The target is a UspA domain-containing protein from Actinomycetes, a member of the universal stress protein family. The sequence used here may be a single domain of it.

Target sequence: MTYVVGYSPHKDDACALSVAAQFARSDKDSVHAVTVVPQGWEVAAGSATDGDFTAWAQGQGEASAEEALTLLGADAGVPIAASWVTGRSVPAALLEQVEALDADMIVVGSGANGAPGRVAMTAKTDRLLHSSPVPVAIAPRGYAAEPGSRFTRVTVGFRDDDATWHLLQRVADICRRTGASLRLVTVALDRPPMYTAAVSGAEDLVREQWRRQASAAQDEAVEHLVDAGFARDEVETVLARGATWVEALDSVEWHSGDVLVVGSSSTHLLTQVFLGSSAAKIVRASPVPVVVVP

The starting design is an 81-residue minibinder: SWKFLKMYIRQLLRNTDNTPLSKFNVREFLEAAEQAQSVADSMAEKSDDQESIREVAELLRQVRRAIRRKKREQAAAAASN

Backbone model:
Amino acid sequence: MTYVVGYSPHKDDACALSVAAQFARSDKDSVHAVTVVPQGWEVAAGSATDGDFTAWAQGQGEASAEEALTLLGADAGVPIAASWVTGRSVPAALLEQVEALDADMIVVGSGANGAPGRVAMTAKTDRLLHSSPVPVAIAPRGYAAEPGSRFTRVTVGFRDDDATWHLLQRVADICRRTGASLRLVTVALDRPPMYTAAVSGAEDLVREQWRRQASAAQDEAVEHLVDAGFARDEVETVLARGATWVEALDSVEWHSGDVLVVGSSSTHLLTQVFLGSSAAKIVRASPVPVVVVP
Amino acid sequence: SWKFLKMYIRQLLRNTDNTPLSKFNVREFLEAAEQAQSVADSMAEKSDDQESIREVAELLRQVRRAIRRKKREQAAAAASN
């Protein structure tokens, strides 16, 4: 089993190597870095016989693969490989490699335009989240796992719906297999304040009802996990509250070795524009590596 | 070398212009432009060649502009059917 890393010689893609190595150490897997280099255009085949372009593209791929092995090699603690392929679409070429390598996950970095320490969505990442048959992991900008470390706690984005319950079962199996602890997080954004004094008490009541409903759903999930063999003290729950997704996720205690897992809200929202999806907002707000499960 | 990246981007621009509206896939051309941008950023981190950096930035702007124009033309053609 292997984790495919979409790698280019960028600082943000080096973060993806670090995440992939940590995950592979945790789940007894291997890492395969893949670089996609430009493929020449066939339209001018008779006049575009510049073998120097092909040699240049190959040199870019070989240098990138060697760099990836160098960044991984000394402290990987797992089998590592690197290769390059030609393509005109990086995400399409990576998806072909996921199939060709029978990968269990694809790992990518964040865009250079994002806030440091946050996940930043790129066009490549958006394409992968929409199309990948396997989970997609995204490294926050500037992320570096401690050398030789494993993930220690998996936090699952939880809502009381069928998709989230299926996700919880898959994550529970990962936690048992890896020894990581399990935490449920439910995000509750504050409602816009209502402007009249008569409404102030109503806002408090609605907010408290929401909290009770969210807590009750989490308690039900804990009972299912206990019935499935978890010790009650192996499972944590948290309500993440704030005016924004970033504020809500920042209200949660995060430490080294944390991973956030969200389902693609995608069985219901995949037919929507990618902006405004709850999963995409949680991903962009994450201060830790995030895995999106299709 | 910057020569080959410039050549690739010029080929991308020509293919953006020459692909018929009925066959033009906006996503594929945007993804090719993003690949070229990523290669350009990587090379710029390791290069003092400011003229090539500026030329590539201008070529990529031309590509994106051409893709946007084609997208608008494609939408307009669909609307008149």

The site on the target includes an aromatic and aliphatic patch formed by Pro38, Trp41, Phe53 and Trp56. It also takes in the stretch from Gly87 to Pro91, a loop around His10, and helical residues such as Ala123 and Arg127. The binder faces it with helices 1 and 2.

Every structure and outcome here reflects a computer model's view of the interface, not an experiment. Each mutant is compared with the parent, meaning the best design at that point.

## Mutant 1: D41L

Assuming the binder acquires D41L, the complex is predicted to be far less stable. Asp41, on binder helix 2, only grazes target His10, yet with leucine there the binder cannot be placed reliably. So slight a contact does not explain so large a loss.

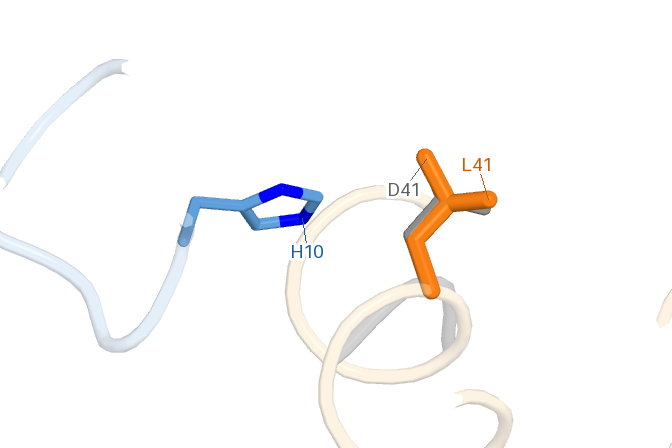
D41L laid onto the parent's pose near target His10, with the old side chain gray, the new one orange and the target's residues blue. In every panel, a dashed line is a polar contact in that particular model; a bond that most other predictions lack is treated as absent in the text.

## Mutant 2: E31D+Q35K

Binding-wise, the E31D+Q35K mutant is predicted to be severely impaired. On the parent's helix 2, Glu31 hydrogen-bonds to target Ser89 and forms a salt bridge with Arg127, while binder Gln35 hydrogen-bonds to the target backbone at Val37 and Gly87. The mutant has no dependable docking. Aspartate has less reach and the lysine side chain cannot accept hydrogen bonds, so either mutation could be responsible.

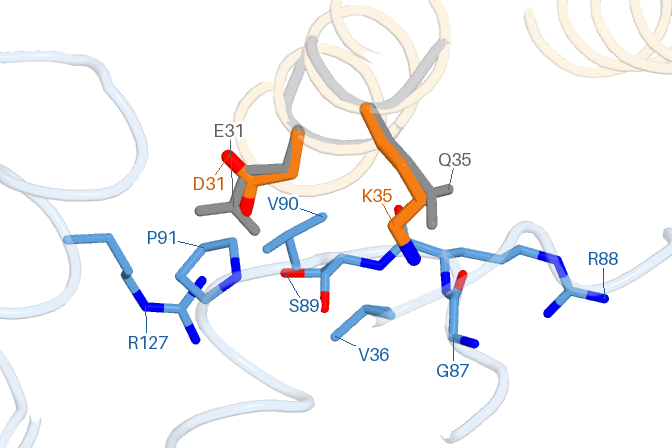
E31D+Q35K laid onto the parent's pose, with target Val36, Gly87 to Pro91, and Arg127.

## Mutant 3: Y8L

The change is Y8L, and the expected effect is a much looser hold on the target. Tyr8, on binder helix 1, lies against target Pro38, Trp41 and Phe53. With leucine, no convincing complex emerges, probably because a smaller, non-aromatic side chain cannot span those rings.

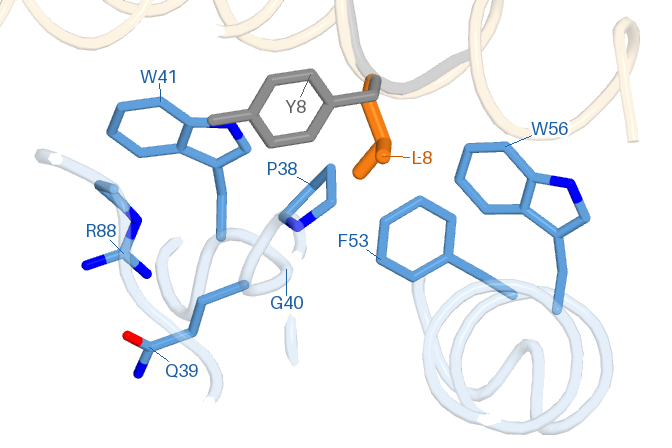
Y8L laid onto the parent's pose, with target Pro38, Trp41, Phe53 and Trp56.

## Mutant 4: A32F

A32F leaves the binder's modelled hold far looser than the parent's. The backbone of Ala32, on binder helix 2, hydrogen-bonds to that of target Arg88, whereas the mutant's placement is uncertain. In this parent, the close approach may leave no room for a ring.

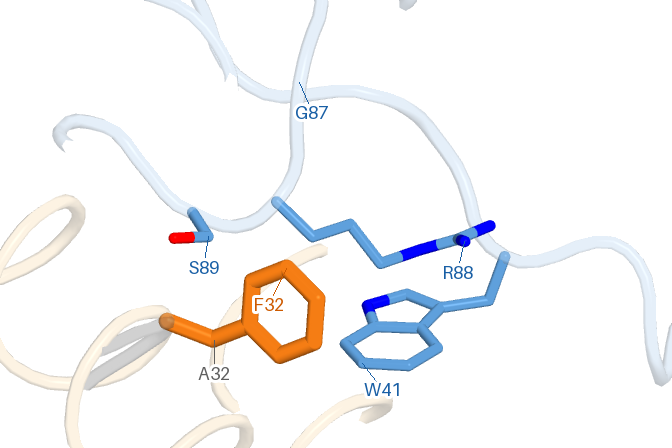
A32F laid onto the parent's pose, with target Trp41, Gly87, Arg88 and Ser89.

## Mutant 5: L5Y+E34I

If the binder acquires L5Y+E34I, the complex is expected to be much less stable. Leu5 on binder helix 1 rests on target Trp56, and Glu34 on helix 2 just brushes target Ala123. The mutant finds no clear binding position. Crowding by tyrosine and loss of the carboxylate are both plausible causes, and this pair cannot separate them.

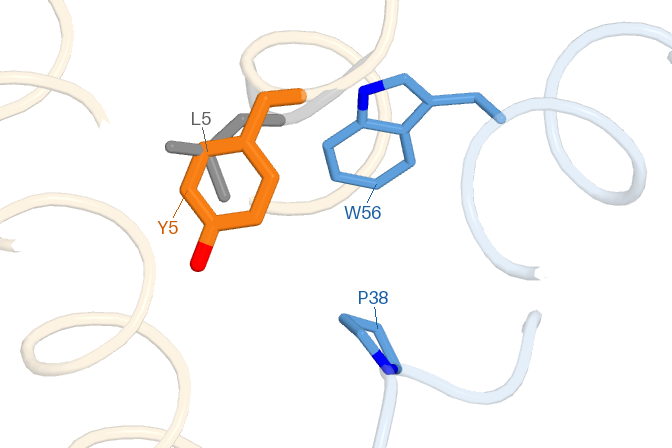
L5Y laid onto the parent's pose, with target Pro38 and Trp56.

## Mutant 6: E31R

In predicted binding, the E31R mutant is heavily impaired. Binder Glu31 engages target Ser89, Pro91 and Arg127, but with arginine no reliable arrangement remains. Reversing the charge probably turns the salt bridge to target Arg127 into a repulsion.

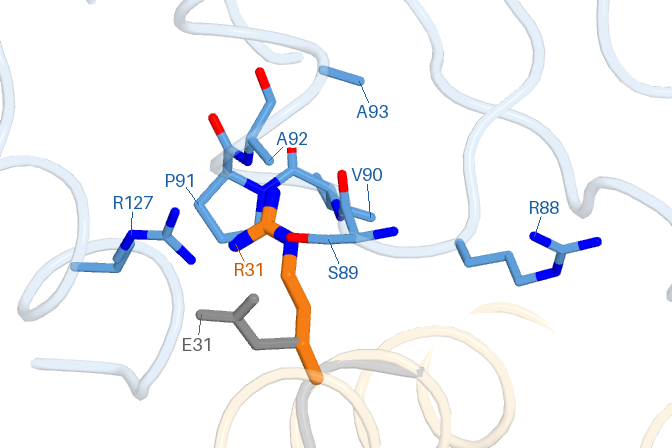
E31R laid onto the parent's pose, with target Ser89, Pro91 and Arg127.

## Mutant 7: S42G

The change is S42G, and the computed effect is a tighter hold. Ser42, on binder helix 2, hydrogen-bonds to the backbone of target Pro9, while glycine only skims Pro9 and His10. Elsewhere, binder Glu34 gains hydrogen bonds to the backbone of target Ala123 and Lys124, and the backbone of binder Ser1 bonds to target Trp56. Binder Ala32 loses its backbone bond to target Arg88. Removing the side chain may let the helix settle differently against the target. S42G is carried forward.

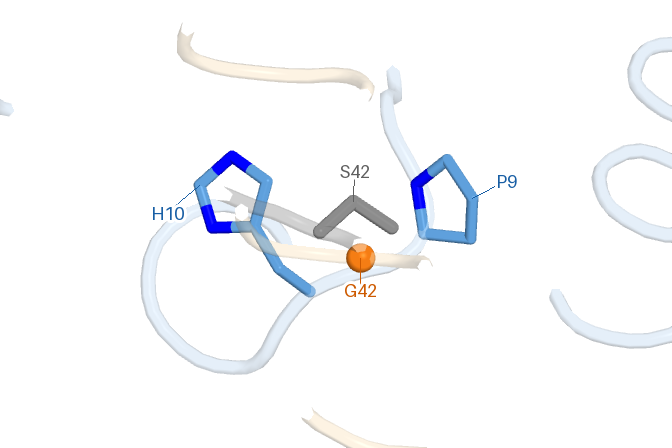
S42G beside target Pro9 and His10.

## Mutant 8: A32F

A32F, now made alongside Gly42, leaves the predicted hold far looser than the parent's. Binder Ala32 here touches target Trp41, and phenylalanine again yields no trustworthy docking. The ring still seems hard to accommodate in these surroundings.

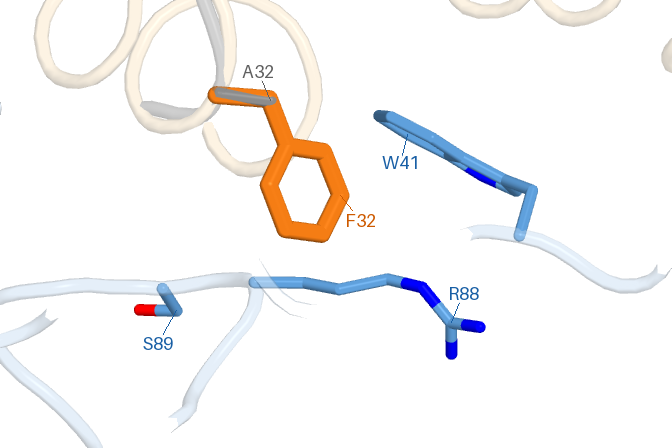
A32F laid onto the parent's pose, with target Trp41, Arg88 and Ser89.

## Mutant 9: E31D+K46Y

Assuming the binder takes on E31D+K46Y, the modelled complex is far less stable. Binder Asp31 keeps the hydrogen bond to target Ser89 but loses the salt bridge to Arg127. Further along helix 2, replacing Lys46 with tyrosine trades a salt bridge to target Glu67 for packing against His10. Binder Ser1 and Leu5 also let go of target Trp56. The lost charge pairs are a likely cause, though neither mutation is tested alone.

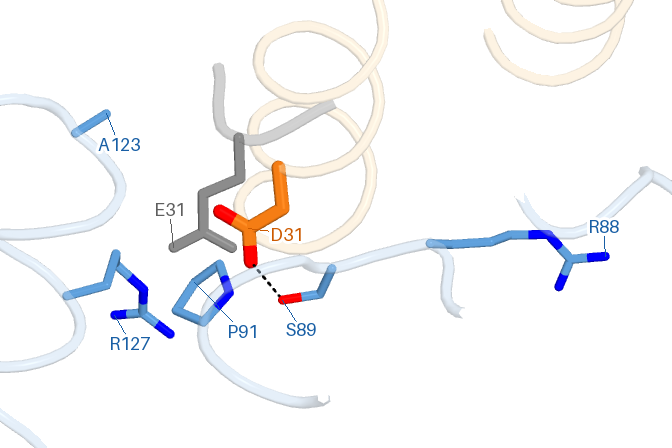
E31D with target Arg88, Ser89, Pro91, Ala123 and Arg127.

## Mutant 10: N15R+Q35L

Binding-wise, the N15R+Q35L mutant is predicted to be improved. Position 15, on binder helix 1, leans on target Trp41 both before and after. Binder Leu35 gives up glutamine's hydrogen bonds to the target backbone and nestles against Val36, Pro38, Arg88 and Val90. This largely nonpolar setting may suit leucine better, although the credit belongs to the pair. Both mutations are carried forward.

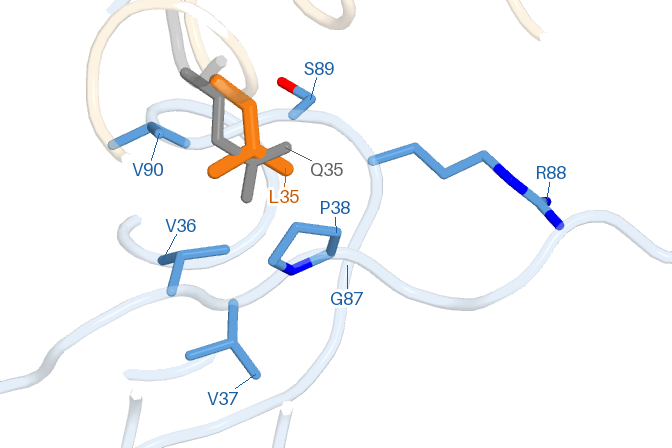
Q35L among target Val36, Pro38, Arg88 and Val90.

## Mutant 11: R15H+A32F

The change is R15H+A32F, and the predicted effect is a tighter hold. Binder His15 stays against target Trp41 and adds a hydrogen bond to it. Binder Ala32, which in this parent again bonds to the backbone of target Arg88, gives way to a ring lying against target Trp41, Arg88 and Ser89. Binder Gln11 gains a hydrogen bond to the Trp41 backbone, and binder Arg27 no longer sits near the like charge of target Arg127.

Phenylalanine at position 32 fares badly in the earlier parents, so its context appears to matter. Leu35, one helical turn away, may help make room, but the changes at position 15 could also contribute. Both mutations are carried forward.

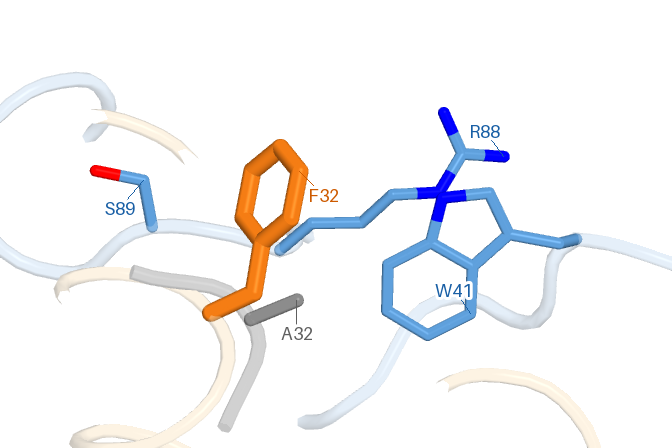
A32F with target Trp41, Arg88 and Ser89.

## Mutant 12: F32Y+E34Q

F32Y+E34Q leaves the computed hold much looser than the parent's. Binder Tyr32 touches the same target residues as phenylalanine does. Binder Gln34 keeps the hydrogen bond to the backbone of target Lys124 but loses the bond to Ala123 and the packing against Thr122 and Ala123. Binder Gln11 also loses its bond to target Trp41. A carboxylate may suit that stretch of backbone better than an amide, though harm from the tyrosine hydroxyl cannot be excluded.

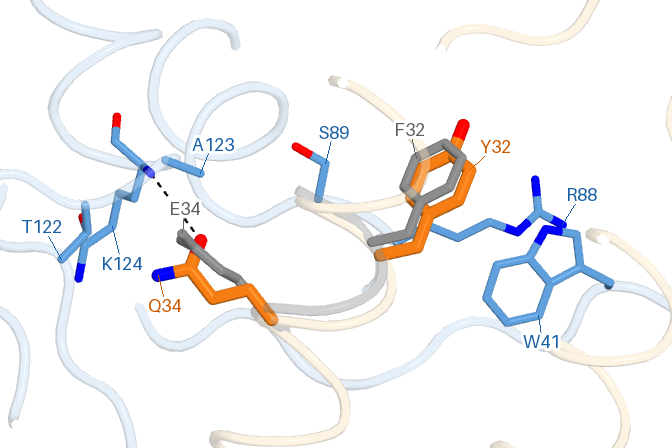
F32Y+E34Q with target Trp41, Arg88, Ser89 and Thr122 to Lys124.

## Mutant 13: E31L+E45F

If the binder acquires E31L+E45F, the complex is predicted to be far less stable. In the parent, Glu31 holds target Ser89 and Arg127, while Glu45, also on helix 2, meets target His10 and hydrogen-bonds to the Lys11 backbone. The mutant docks differently, with Leu31 at target Arg191 and Leu275, and Phe45 at target Asp160. Losing these polar anchors probably makes the original site less favorable.

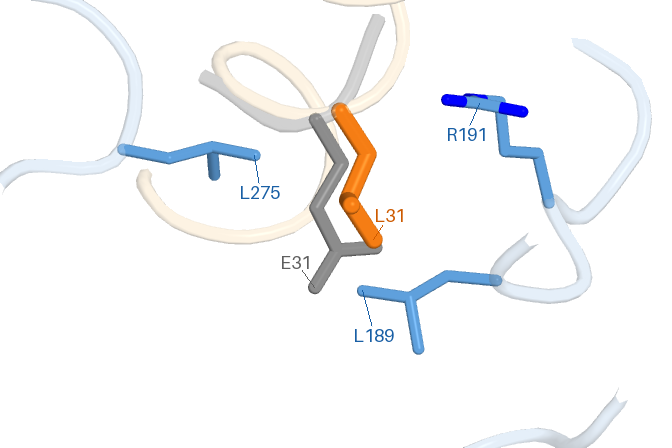
E31L with the parent laid onto the new pose, beside target Leu189, Arg191 and Leu275.

## Mutant 14: L35W+S38Q

In modelled binding, the L35W+S38Q mutant is greatly impaired. Binder Leu35 fits against target Val36, Arg88 and Val90, and binder Ser38, a turn further along helix 2, hydrogen-bonds to target Ser8. The mutant cannot be positioned with confidence. Both replacements are larger, so either may overfill its space.

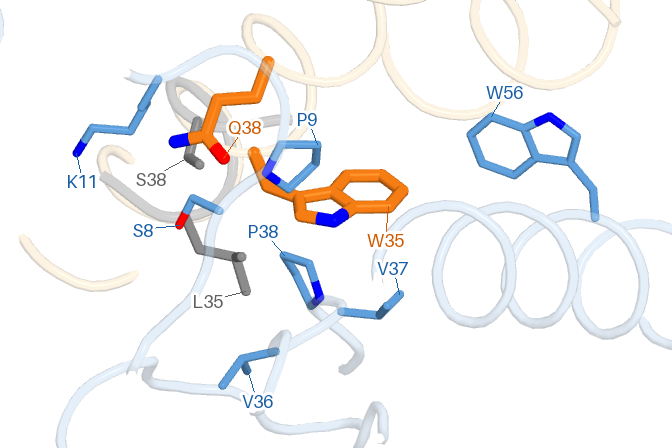
L35W+S38Q with target Ser8, Pro9, Val36, Pro38 and Trp56.

## Mutant 15: H15L

The change is H15L, and the expected hold is about the same as before. Binder Leu15 still covers target Trp41 but lacks histidine's hydrogen bond. Binder Gln11 also loses its bond to that residue, while the backbone of binder Tyr8 gains one. The histidine's hydrogen bond therefore seems dispensable. The parent keeps His15.

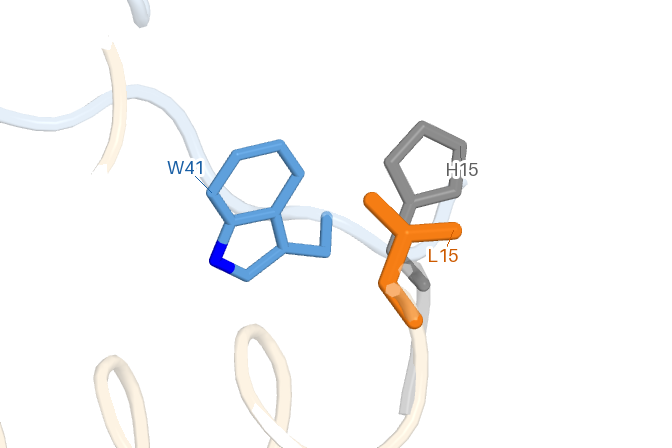
H15L beside target Trp41.

## The final design

The best design overall is mutant 11, which differs from the start by N15H+A32F+Q35L+S42G. It is predicted to bind far better than the starting design, and its interface is modelled with confidence.

Final sequence: SWKFLKMYIRQLLRHTDNTPLSKFNVREFLEFAELAQSVADGMAEKSDDQESIREVAELLRQVRRAIRRKKREQAAAAASN

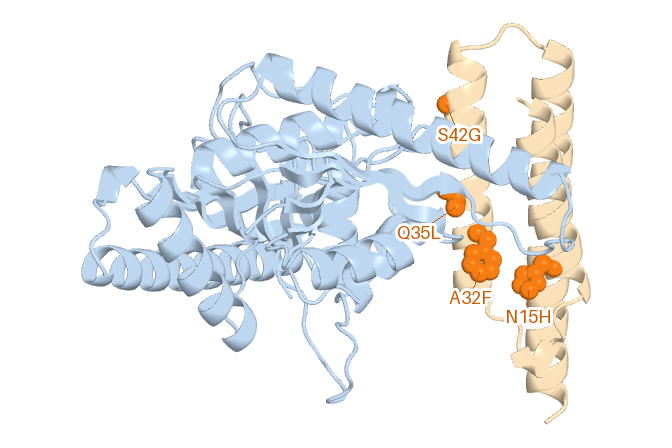
The whole final complex, with the target pale blue, the binder pale orange and the side chains that differ from the start as orange spheres.

## What this target wants

The predictions favor a helix 1 that covers the target's aromatic patch. Binder Phe4, Leu5, Met7, Tyr8 and Leu12 share the packing against target Trp41, Phe53 and Trp56, with the clearest evidence for tyrosine at position 8. Position 15 does about equally well with histidine or leucine.

On helix 2, the favored combination is leucine at 35, phenylalanine at 32 and glycine at 42. Only the glycine's benefit is isolated, and the phenylalanine is tolerated only in designs that also carry Leu35 and a changed position 15. Glutamate is preferred at 31, where it has the length and charge to reach target Ser89 and Arg127. Binder Glu34, Ser38, Glu45 and Lys46 add polar contacts that look worth keeping, though each is changed only as part of a pair.

The predictions argue against shortening, neutralizing or reversing the charge of binder Glu31, against leucine in place of binder Tyr8 or Asp41, and against enlarging positions 35 and 38 together.